Scientist: The target is a fibronectin type-III domain-containing protein from a candidate division KSB1 bacterium.

Target sequence: MAMKRAAGLAILLAGCVTVTHVRDVLELPPPQQVQSRREGNTATIFWQAGAENRQADFDGYLLYVSPRSLATAPLRDMPAPIVIAKGLTEHTIVIGDSLPLFIHVRSRAGRNKISLPSLPELIIK

Starting minibinder: SEEIKKWLRKNLKKAQANKRETKKKIKKLEKTMKPGDEEQEEEYRHLLSEKYFFKLLIKRFRRLLAQ

Backbone model:
């Protein structure tokens, strides 16, 4: 009985945090036309900057590279990203023996604003 | 463009399934959660955030499929 009353308070706090994160994600568009070109054991991932650059607090991109698809993975399950400075729209990775690779890019802005992944997910085979 | 729509349909189904699993975890935690347990409260916040991320992904996939 008493534990259910205290659980109601915890739910309210979690609800406020969730609403804030949802709004920030919706307002920050991901980069477009994420593509790759392969040269030997390297791949260059490149994209076209878009509406994300018009955000006043735009802060570059996060490049995700994984041996598994990340298309529907929650943010908590993402690997450590490669941080891409604002003004840059490409990055070169060493492929090695780790194929296939699944790749996407997200925009970053201000405090904790991270876009949805670029679509579609890029696969290097 | 048909290849992209096939990809969207496949991943829409995955996102819907993942949202359902997240909702199950939320219900389980709501039944057992102890007030003041910071580990459980943090997990609850993460699960609510996950549910919203999948909701947004599903909405975006549906919008793109309607084009």
């Amino acid at each position: 009985m008493a534990m259910k009353r205290a659980a109601g308070l915890a739910i309210l706090l979690a609800g406020c945090v969730t609403v804030t994160h949802v709004r920030d994600v919706l307002e920050l568009p991901p980069p477009q036309q994420v593509q790759s070109r392969r040269e030997g054991n390297t791949a260059t991932i490149f994209w076209q900057a878009g509406a994300e650059n018009r955000q006043a607090d735009f802060d570059g991109y996060l490049l995700y590279v994984s041996p598994r698809s990340l298309a529907t993975a929650p943010l908590r399950d993402m690997p450590a990203p490669i941080v891409i400075a604002k003004g840059l729209t490409e990055h070169t990775i060493v492929i090695g023996d780790s194929l296939p690779l699944f790749i996407h890019v997200r925009s970053r802005a201000g405090r904790n604003k991270i876009s949805l992944p670029s679509l579609p997910e890029l696969i290097i085979k | 463009s048909e290849e992209i729509k096939k990809w969207l349909r496949k991943n829409l189904k995955k996102a819907q399934a993942n949202k359902r699993e997240t909702k199950k975890k939320i219900k389980k935690l709501e039944k057992t959660m102890k007030p003041g347990d910071e580990e459980q409260e943090e997990e609850y916040r993460h699960l609510l955030s996950e549910k919203y991320f999948f909701k947004l992904l599903i909405k975006r996939f549906r919008r793109l499929l309607a084009q």

The structures and binding effects discussed here are inferred by computation, not observed.

Where does a variant with the binder's alanine 15 to serine and proline 35 to histidine land relative to the starting baseline?

Colleague: Below it, with no reliable binding position predicted. Ala15, in the first helix, only grazes the target's Thr72, and Pro35, in the loop, has no stable contact. Serine favors helices less than alanine does, and losing proline may loosen the loop, but the contacts don't settle the cause.

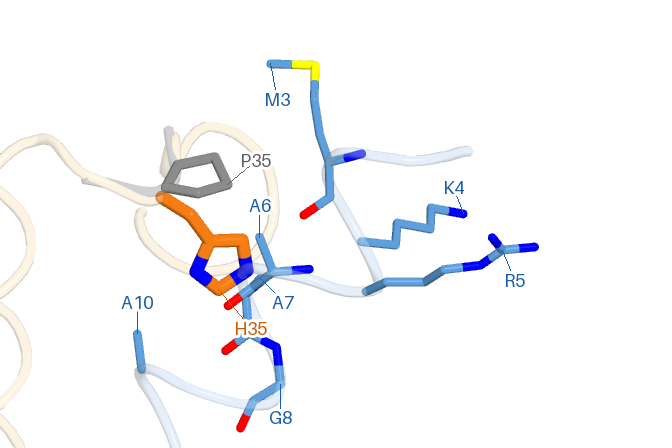
Proline 35 to histidine, overlaid on the baseline pose near target Met3 to Gly8, with the old side chain gray, the new one orange and target residues blue. The close-ups each come from a single predicted structure, whose polar contacts are dashed; some don't hold up in repeat predictions, and the text doesn't count them.

Scientist: Do tyrosine 52 to valine and arginine 60 to tryptophan weaken or strengthen binding?

Colleague: They are predicted to weaken it, leaving the placement uncertain. Both sit in the second helix, where Tyr52 rests on the target's Val22 and Arg60 lies against its Pro30, Leu116 and Leu119. Valine has less reach, and tryptophan is bulkier and less adaptable than arginine. Either could be responsible.

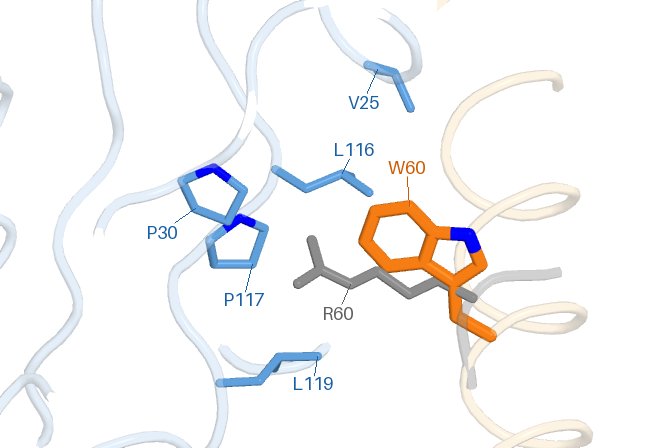
Arginine 60 to tryptophan beside target Pro30, Leu116 and Leu119.

Scientist: Before I order lysine 14 to tryptophan with tyrosine 52 to arginine, does that hurt binding?

Colleague: Yes, predicted binding suffers, and no clear arrangement emerges. Lys14, in the first helix, leans on the target's Thr72, where a large ring might be awkward. Arginine also replaces the aromatic ring beside the target's Val22. The effects can't be separated.

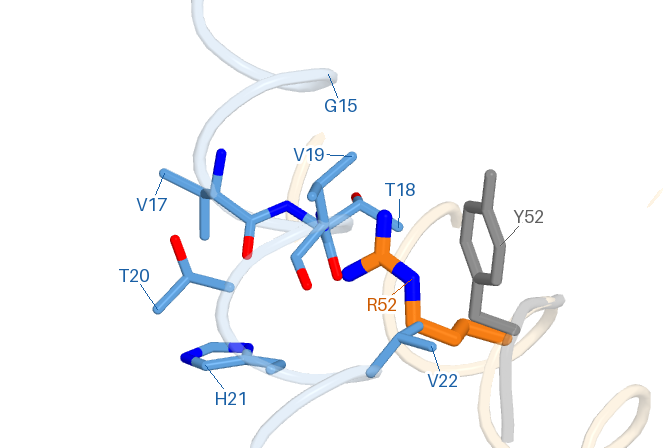
Tyrosine 52 to arginine, overlaid on the baseline pose near target Val17 to Val22.

Scientist: Would lysine 14 to glutamate and glutamate 50 to aspartate compromise the binder's hold?

Colleague: Unlikely; the predicted hold stays about the same, so the baseline stands. The binder moves, but Glu14 still touches the target's Thr72. Asp50, in the second helix, is shorter yet still negative, and keeps both the contact with the target's Pro74 and the salt bridge to its Arg76.

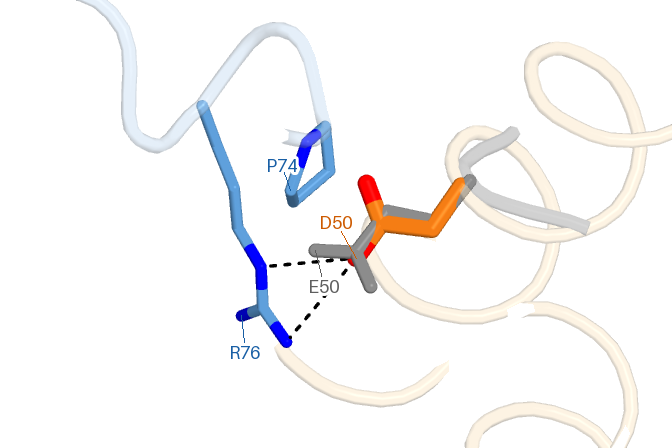
Glutamate 50 to aspartate beside target Pro74 and Arg76.

Scientist: Does asparagine 11 to valine with glutamate 43 to aspartate make a weaker or stronger partner?

Colleague: Weaker, the prediction suggests, with no trustworthy placement. Asn11, in the first helix, brushes the target's Ala71 and Thr72, while Glu43, in the second, forms a salt bridge with its Arg76. Aspartate may fall short of that arginine, or branched valine may fit poorly.

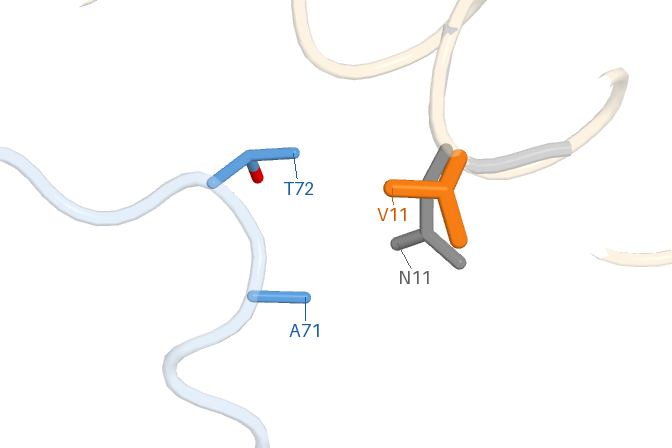
Asparagine 11 to valine, overlaid on the baseline pose beside target Ala71 and Thr72.

Scientist: Where do glutamate 30 to glutamine and arginine 60 to lysine leave us?

Colleague: Below the baseline, and the modelled complex is uncertain. Glu30, in the first helix, has no lasting target contact, so I'd suspect position 60. Lysine keeps the charge but lacks arginine's broad, flat tip, which may matter along the target's Pro30, Leu116 and Leu119. That remains an inference from a paired change.

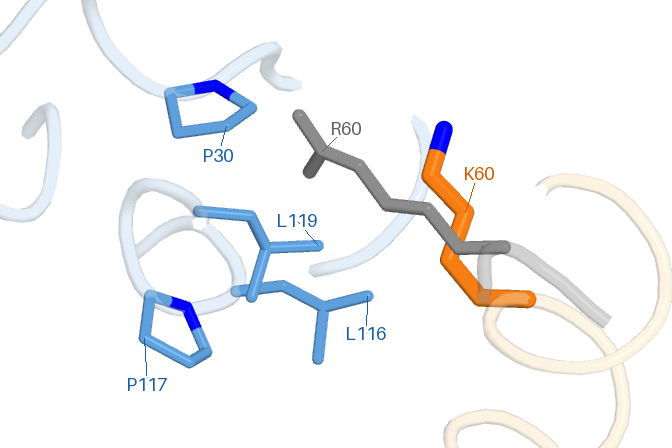
Arginine 60 to lysine beside target Pro30, Leu116, Pro117 and Leu119.

Scientist: Is binding strengthened or weakened by glutamate 43 to tyrosine and tyrosine 52 to methionine?

Colleague: Weakened, by prediction, without a dependable pose. Tyrosine can't reproduce Glu43's salt bridge to the target's Arg76, and methionine puts a flexible chain where a ring meets the target's Val22. The lost charge is a plausible cause, though it isn't isolated.

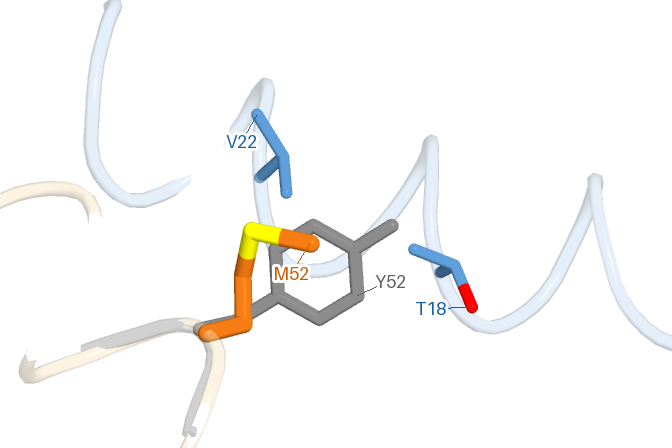
Tyrosine 52 to methionine beside target Thr18 and Val22.

Scientist: Is there any harm in leucine 57 to alanine on its own?

Colleague: Yes, binding is expected to suffer, and the binder finds no convincing position. Leu57 reaches from the second helix to the target's Thr72 and Pro117. Alanine's methyl group probably leaves a gap between those loops, and here the loss belongs to a single mutation.

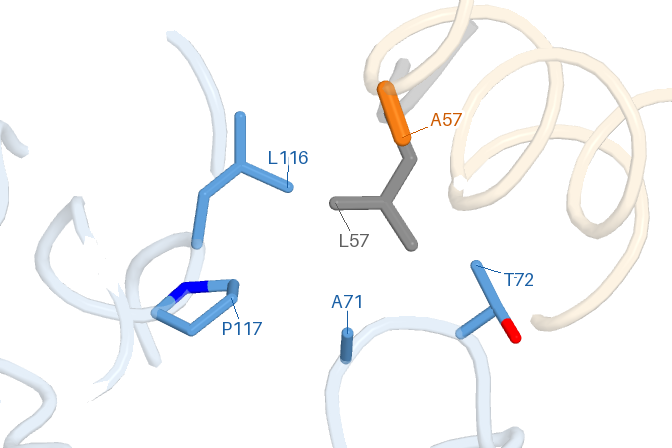
Leucine 57 to alanine among target Ala71, Thr72, Leu116 and Pro117.

Scientist: Would glutamate 43 to lysine and phenylalanine 61 to tyrosine loosen the hold?

Colleague: Likely so; the prediction is worse and the placement unclear. Lysine puts a positive charge where Glu43 pairs with the target's positive Arg76. Phe61, late in the second helix, touches the target's Leu119, and an added hydroxyl may be unwelcome in that oily setting.

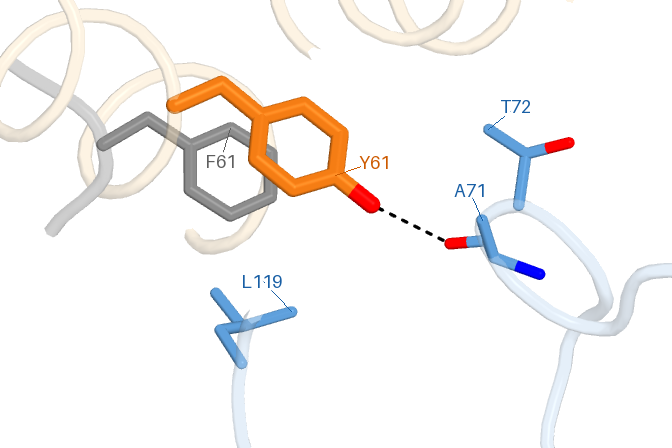
Phenylalanine 61 to tyrosine beside target Ala71, Thr72 and Leu119.

Scientist: Is the tryptophan 7 to glutamate variant a weaker or stronger partner?

Colleague: Stronger, according to the prediction, and it becomes the baseline. Trp7, early in the first helix, lies against the target's Ala71, Leu119, Pro120 and Glu121, whereas Glu7 makes no stable contact. Losing contacts doesn't explain a gain. The binder repositions, so perhaps the large ring obstructs a better fit.

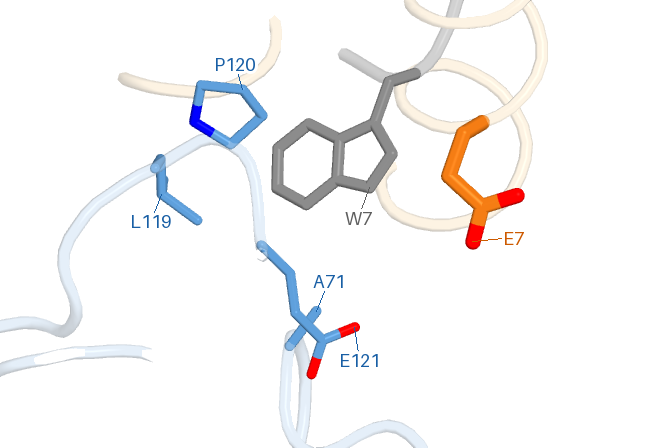
Tryptophan 7 to glutamate near target Ala71, Leu119, Pro120 and Glu121.

Scientist: Where does leucine 8 to phenylalanine with lysine 59 to arginine land against that baseline?

Colleague: Above it in predicted binding, so both carry forward. Leu8, in the first helix, only skims the target's Pro120, while Phe8 settles against it, as aromatic rings often do with proline. In the second helix, Arg59 brushes the target's Leu26, where lysine had no regular contact. The pair comes out ahead even though the binder's adjustment brings Glu7 near the target's similarly charged Glu121.

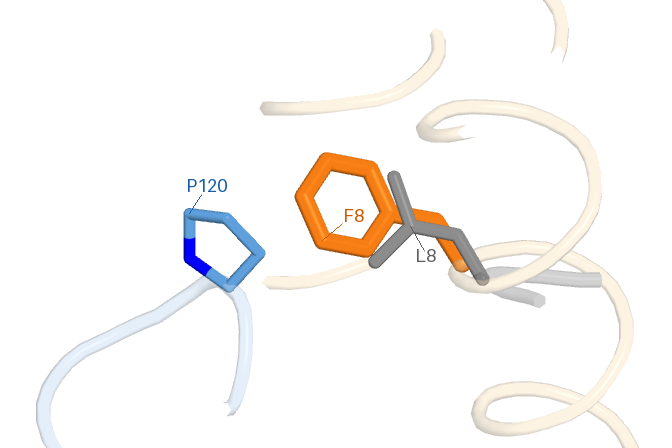
Leucine 8 to phenylalanine beside target Pro120.

Scientist: Do arginine 45 to glutamate and glutamate 50 to isoleucine weaken or strengthen binding?

Colleague: They weaken predicted binding greatly, and no reliable complex emerges. Arg45, in the second helix, has no consistent target contact, but Glu50 touches the target's Pro74 and pairs with its Arg76. Isoleucine can form neither a salt bridge nor a side-chain hydrogen bond, making it the likelier cause, though the charge reversal at 45 may contribute.

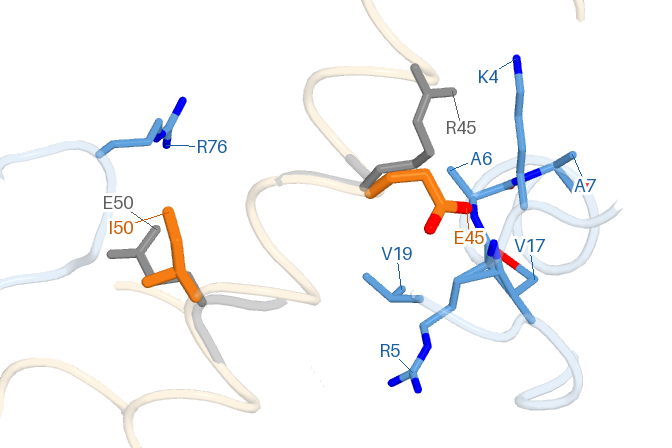
Glutamate 50 to isoleucine and arginine 45 to glutamate, overlaid on the baseline pose near target Arg5, Val17, Val19 and Arg76.

Scientist: If I order phenylalanine 53 to leucine with leucine 56 to phenylalanine, does binding suffer?

Colleague: No, the prediction is essentially neutral, and the baseline stays. These second-helix residues remain hydrophobic. Position 53 keeps the target's Leu75 and trades Leu116 for Val25, while 56 keeps Leu26 and trades Leu116 for Val22. As the binder resettles, its His46 hydrogen-bonds to the target's Arg76, and Glu50 exchanges its salt bridge for contact with Leu75, including a backbone hydrogen bond. Gains and losses seem to balance.

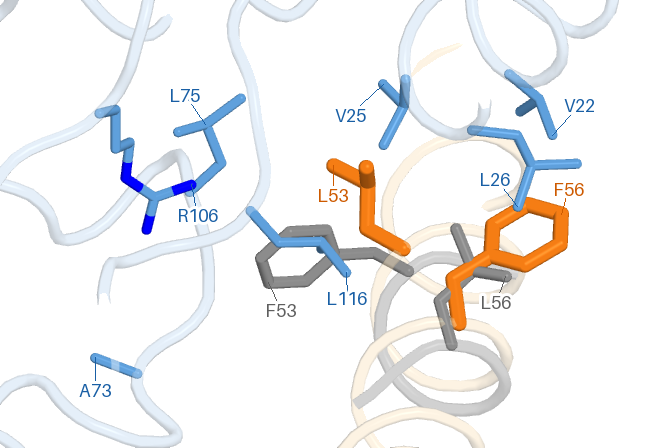
Phenylalanine 53 to leucine and leucine 56 to phenylalanine among target Val22, Val25, Leu26, Leu75 and Leu116.

Scientist: Would phenylalanine 53 to leucine compromise the hold alongside phenylalanine 54 to asparagine?

Colleague: Yes, the modelled hold weakens. Leu53 keeps the target's Leu75 but loses Leu116, and small, polar Asn54 gives up the contact that phenylalanine's ring makes with the target's Pro74. Since Leu53 is tolerated in the previous variant, I'd suspect position 54, although Phe56 may have been compensating there.

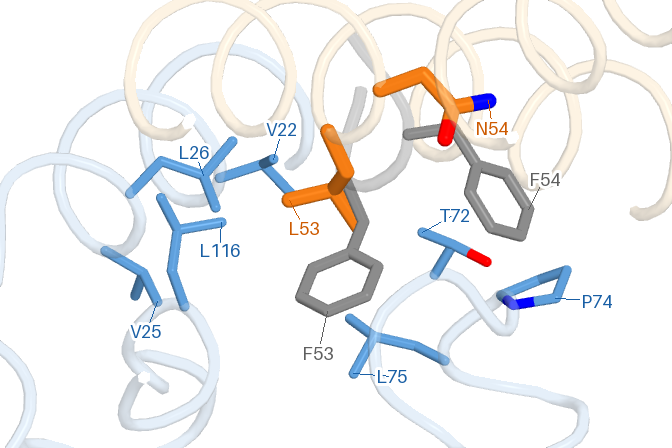
Phenylalanine 53 to leucine and phenylalanine 54 to asparagine near target Pro74, Leu75 and Leu116.

Scientist: Do alanine 15 to tyrosine and phenylalanine 61 to tyrosine give a weaker or stronger partner?

Colleague: A much weaker one, by prediction, with no credible placement. Ala15 just reaches the target's Thr72, and tyrosine may crowd that loop. Tyr61 again adds a hydroxyl near the target's Leu119. Both variants containing it lose ground, but neither tests it alone.

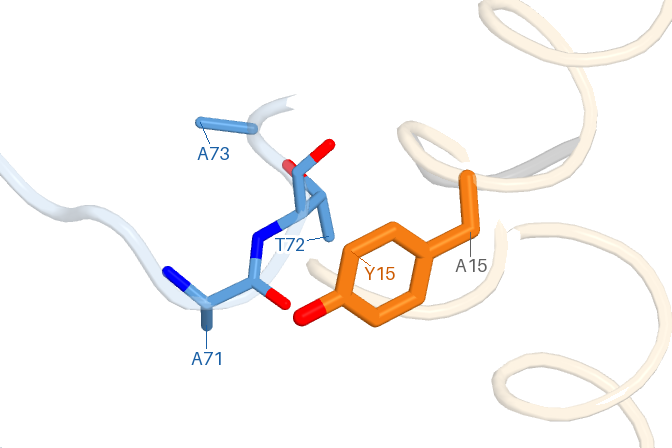
Alanine 15 to tyrosine, overlaid on the baseline pose beside target Ala71, Thr72 and Ala73.

Scientist: How does asparagine 18 to leucine with glutamate 50 to aspartate compare with the baseline?

Colleague: It is predicted to fall below it. Asn18, in the first helix, hydrogen-bonds to the backbone of the target's Thr72; leucine can't, and only grazes that residue. Asp50 keeps its contacts with the target's Pro74 and Arg76, but the binder slides, so Glu43 loses its salt bridge and Phe53 loses the target's Leu75. With Asp50 tolerated in an earlier pairing, the missing hydrogen bond looks the likelier cause.

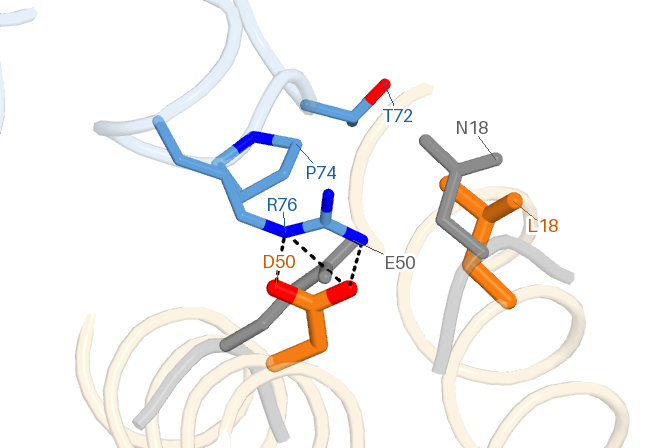
Glutamate 50 to aspartate and asparagine 18 to leucine near target Thr72, Pro74 and Arg76.

Scientist: Do lysine 14 to glutamate and lysine 25 to glutamate strengthen or weaken binding?

Colleague: They strengthen predicted binding greatly, giving a new baseline. Glu14 keeps lysine's contact with the target's Thr72 and adds a hydrogen bond. Position 25, also in the first helix, has no stable contact either way. The binder shifts, His46 bonds to the target's Arg76, and Glu50 trades its salt bridge for contact with Leu75 and its backbone.

That rearrangement also appears in the neutral Leu53 and Phe56 variant, and Glu14 brings no gain in its earlier pairing with Asp50. The new bond to Thr72 may help, as may reducing the binder's positive charge, but the credit belongs to the pair.

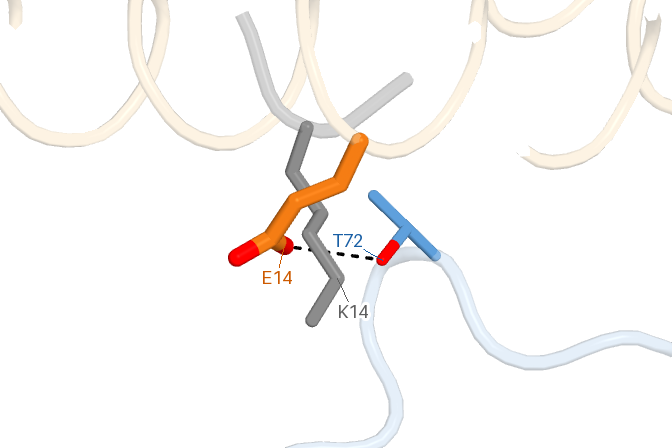
Lysine 14 to glutamate beside target Thr72.

Scientist: Before I order tyrosine 52 to arginine with leucine 64 to lysine, does that hurt?

Colleague: No, it is predicted to help, and both are kept. Tyr52 has no regular target contact in this baseline, while Arg52 brushes the target's Leu26 and negatively charged Asp24. Arg52's earlier setback comes with Trp14 and a baseline where Tyr52 still touches the target, so context may matter. Lys64, near the second helix's end, keeps leucine's contact with the target's Leu119, presumably through its hydrocarbon stem.

As the binder adjusts, Phe8 and Arg60 gain contact with Leu119, and Arg60 hydrogen-bonds to the target's Pro117 backbone. Leu57 loses Pro117, and Phe61 loses the target's Thr72. Neither mutation can be credited alone.

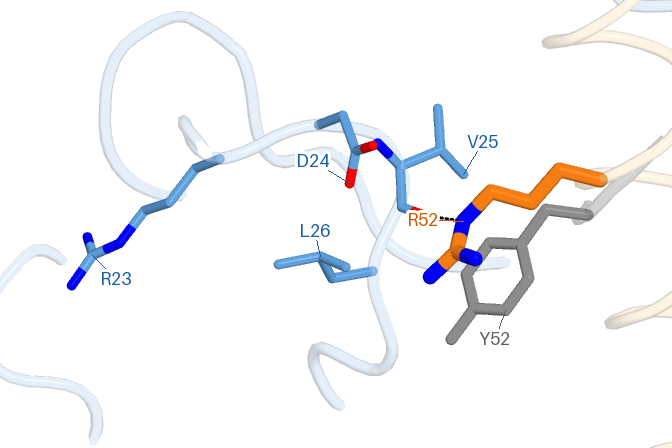
Tyrosine 52 to arginine near target Arg23, Asp24, Val25 and Leu26.

Scientist: Which design is best overall?

Colleague: That one, which carries Glu7, Phe8, Glu14, Glu25, Arg52, Arg59 and Lys64. It is predicted to bind far better than the start, with a confidently modelled interface.

Final minibinder: SEEIKKEFRKNLKEAQANKRETKKEIKKLEKTMKPGDEEQEEEYRHLLSEKRFFKLLIRRFRRKLAQ

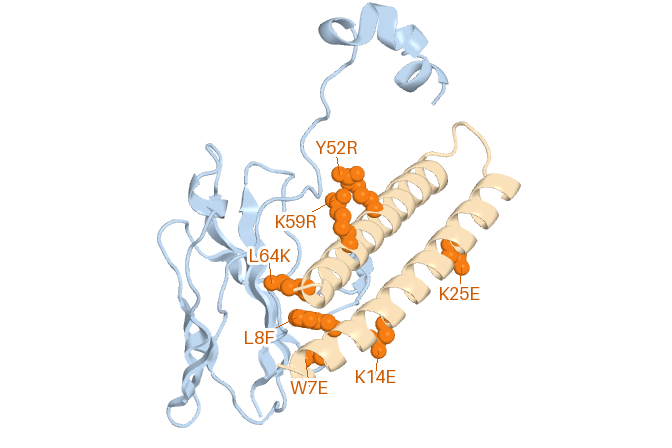
The final complex, with the target pale blue, the binder pale orange and side chains that differ from the start shown as orange spheres.

Scientist: So what does this target want from a binder?

Colleague: The predictions favor hydrophobic coverage held in place by polar contacts. The binder's Phe53, Phe54 and Leu56 cover the target's Ala73 to Leu75, Met78, Leu116 and Pro117. Phe8 and Phe61 meet the target's Leu119, with Phe8 also on Pro120, and long side chains at 60 and 64 join them, Arg60 adding its backbone bond.

The target's Thr72 suits hydrogen-bonding partners, Glu14 and Asn18, with Asn11 alongside. Around its Leu75 and Arg76, the predictions favor Glu43 for the salt bridge, His46 for a hydrogen bond and an acidic residue at 50, where glutamate bonds to the target's backbone.

They favor glutamate over tryptophan at 7 and disfavor alanine at 57, at least in the starting pose. More tentatively, since the evidence comes from pairs, they argue against removing the acids at 43 or 50, placing bulk at 14 or 15, adding polarity at 54 or 61, and replacing Asn18 or Arg60.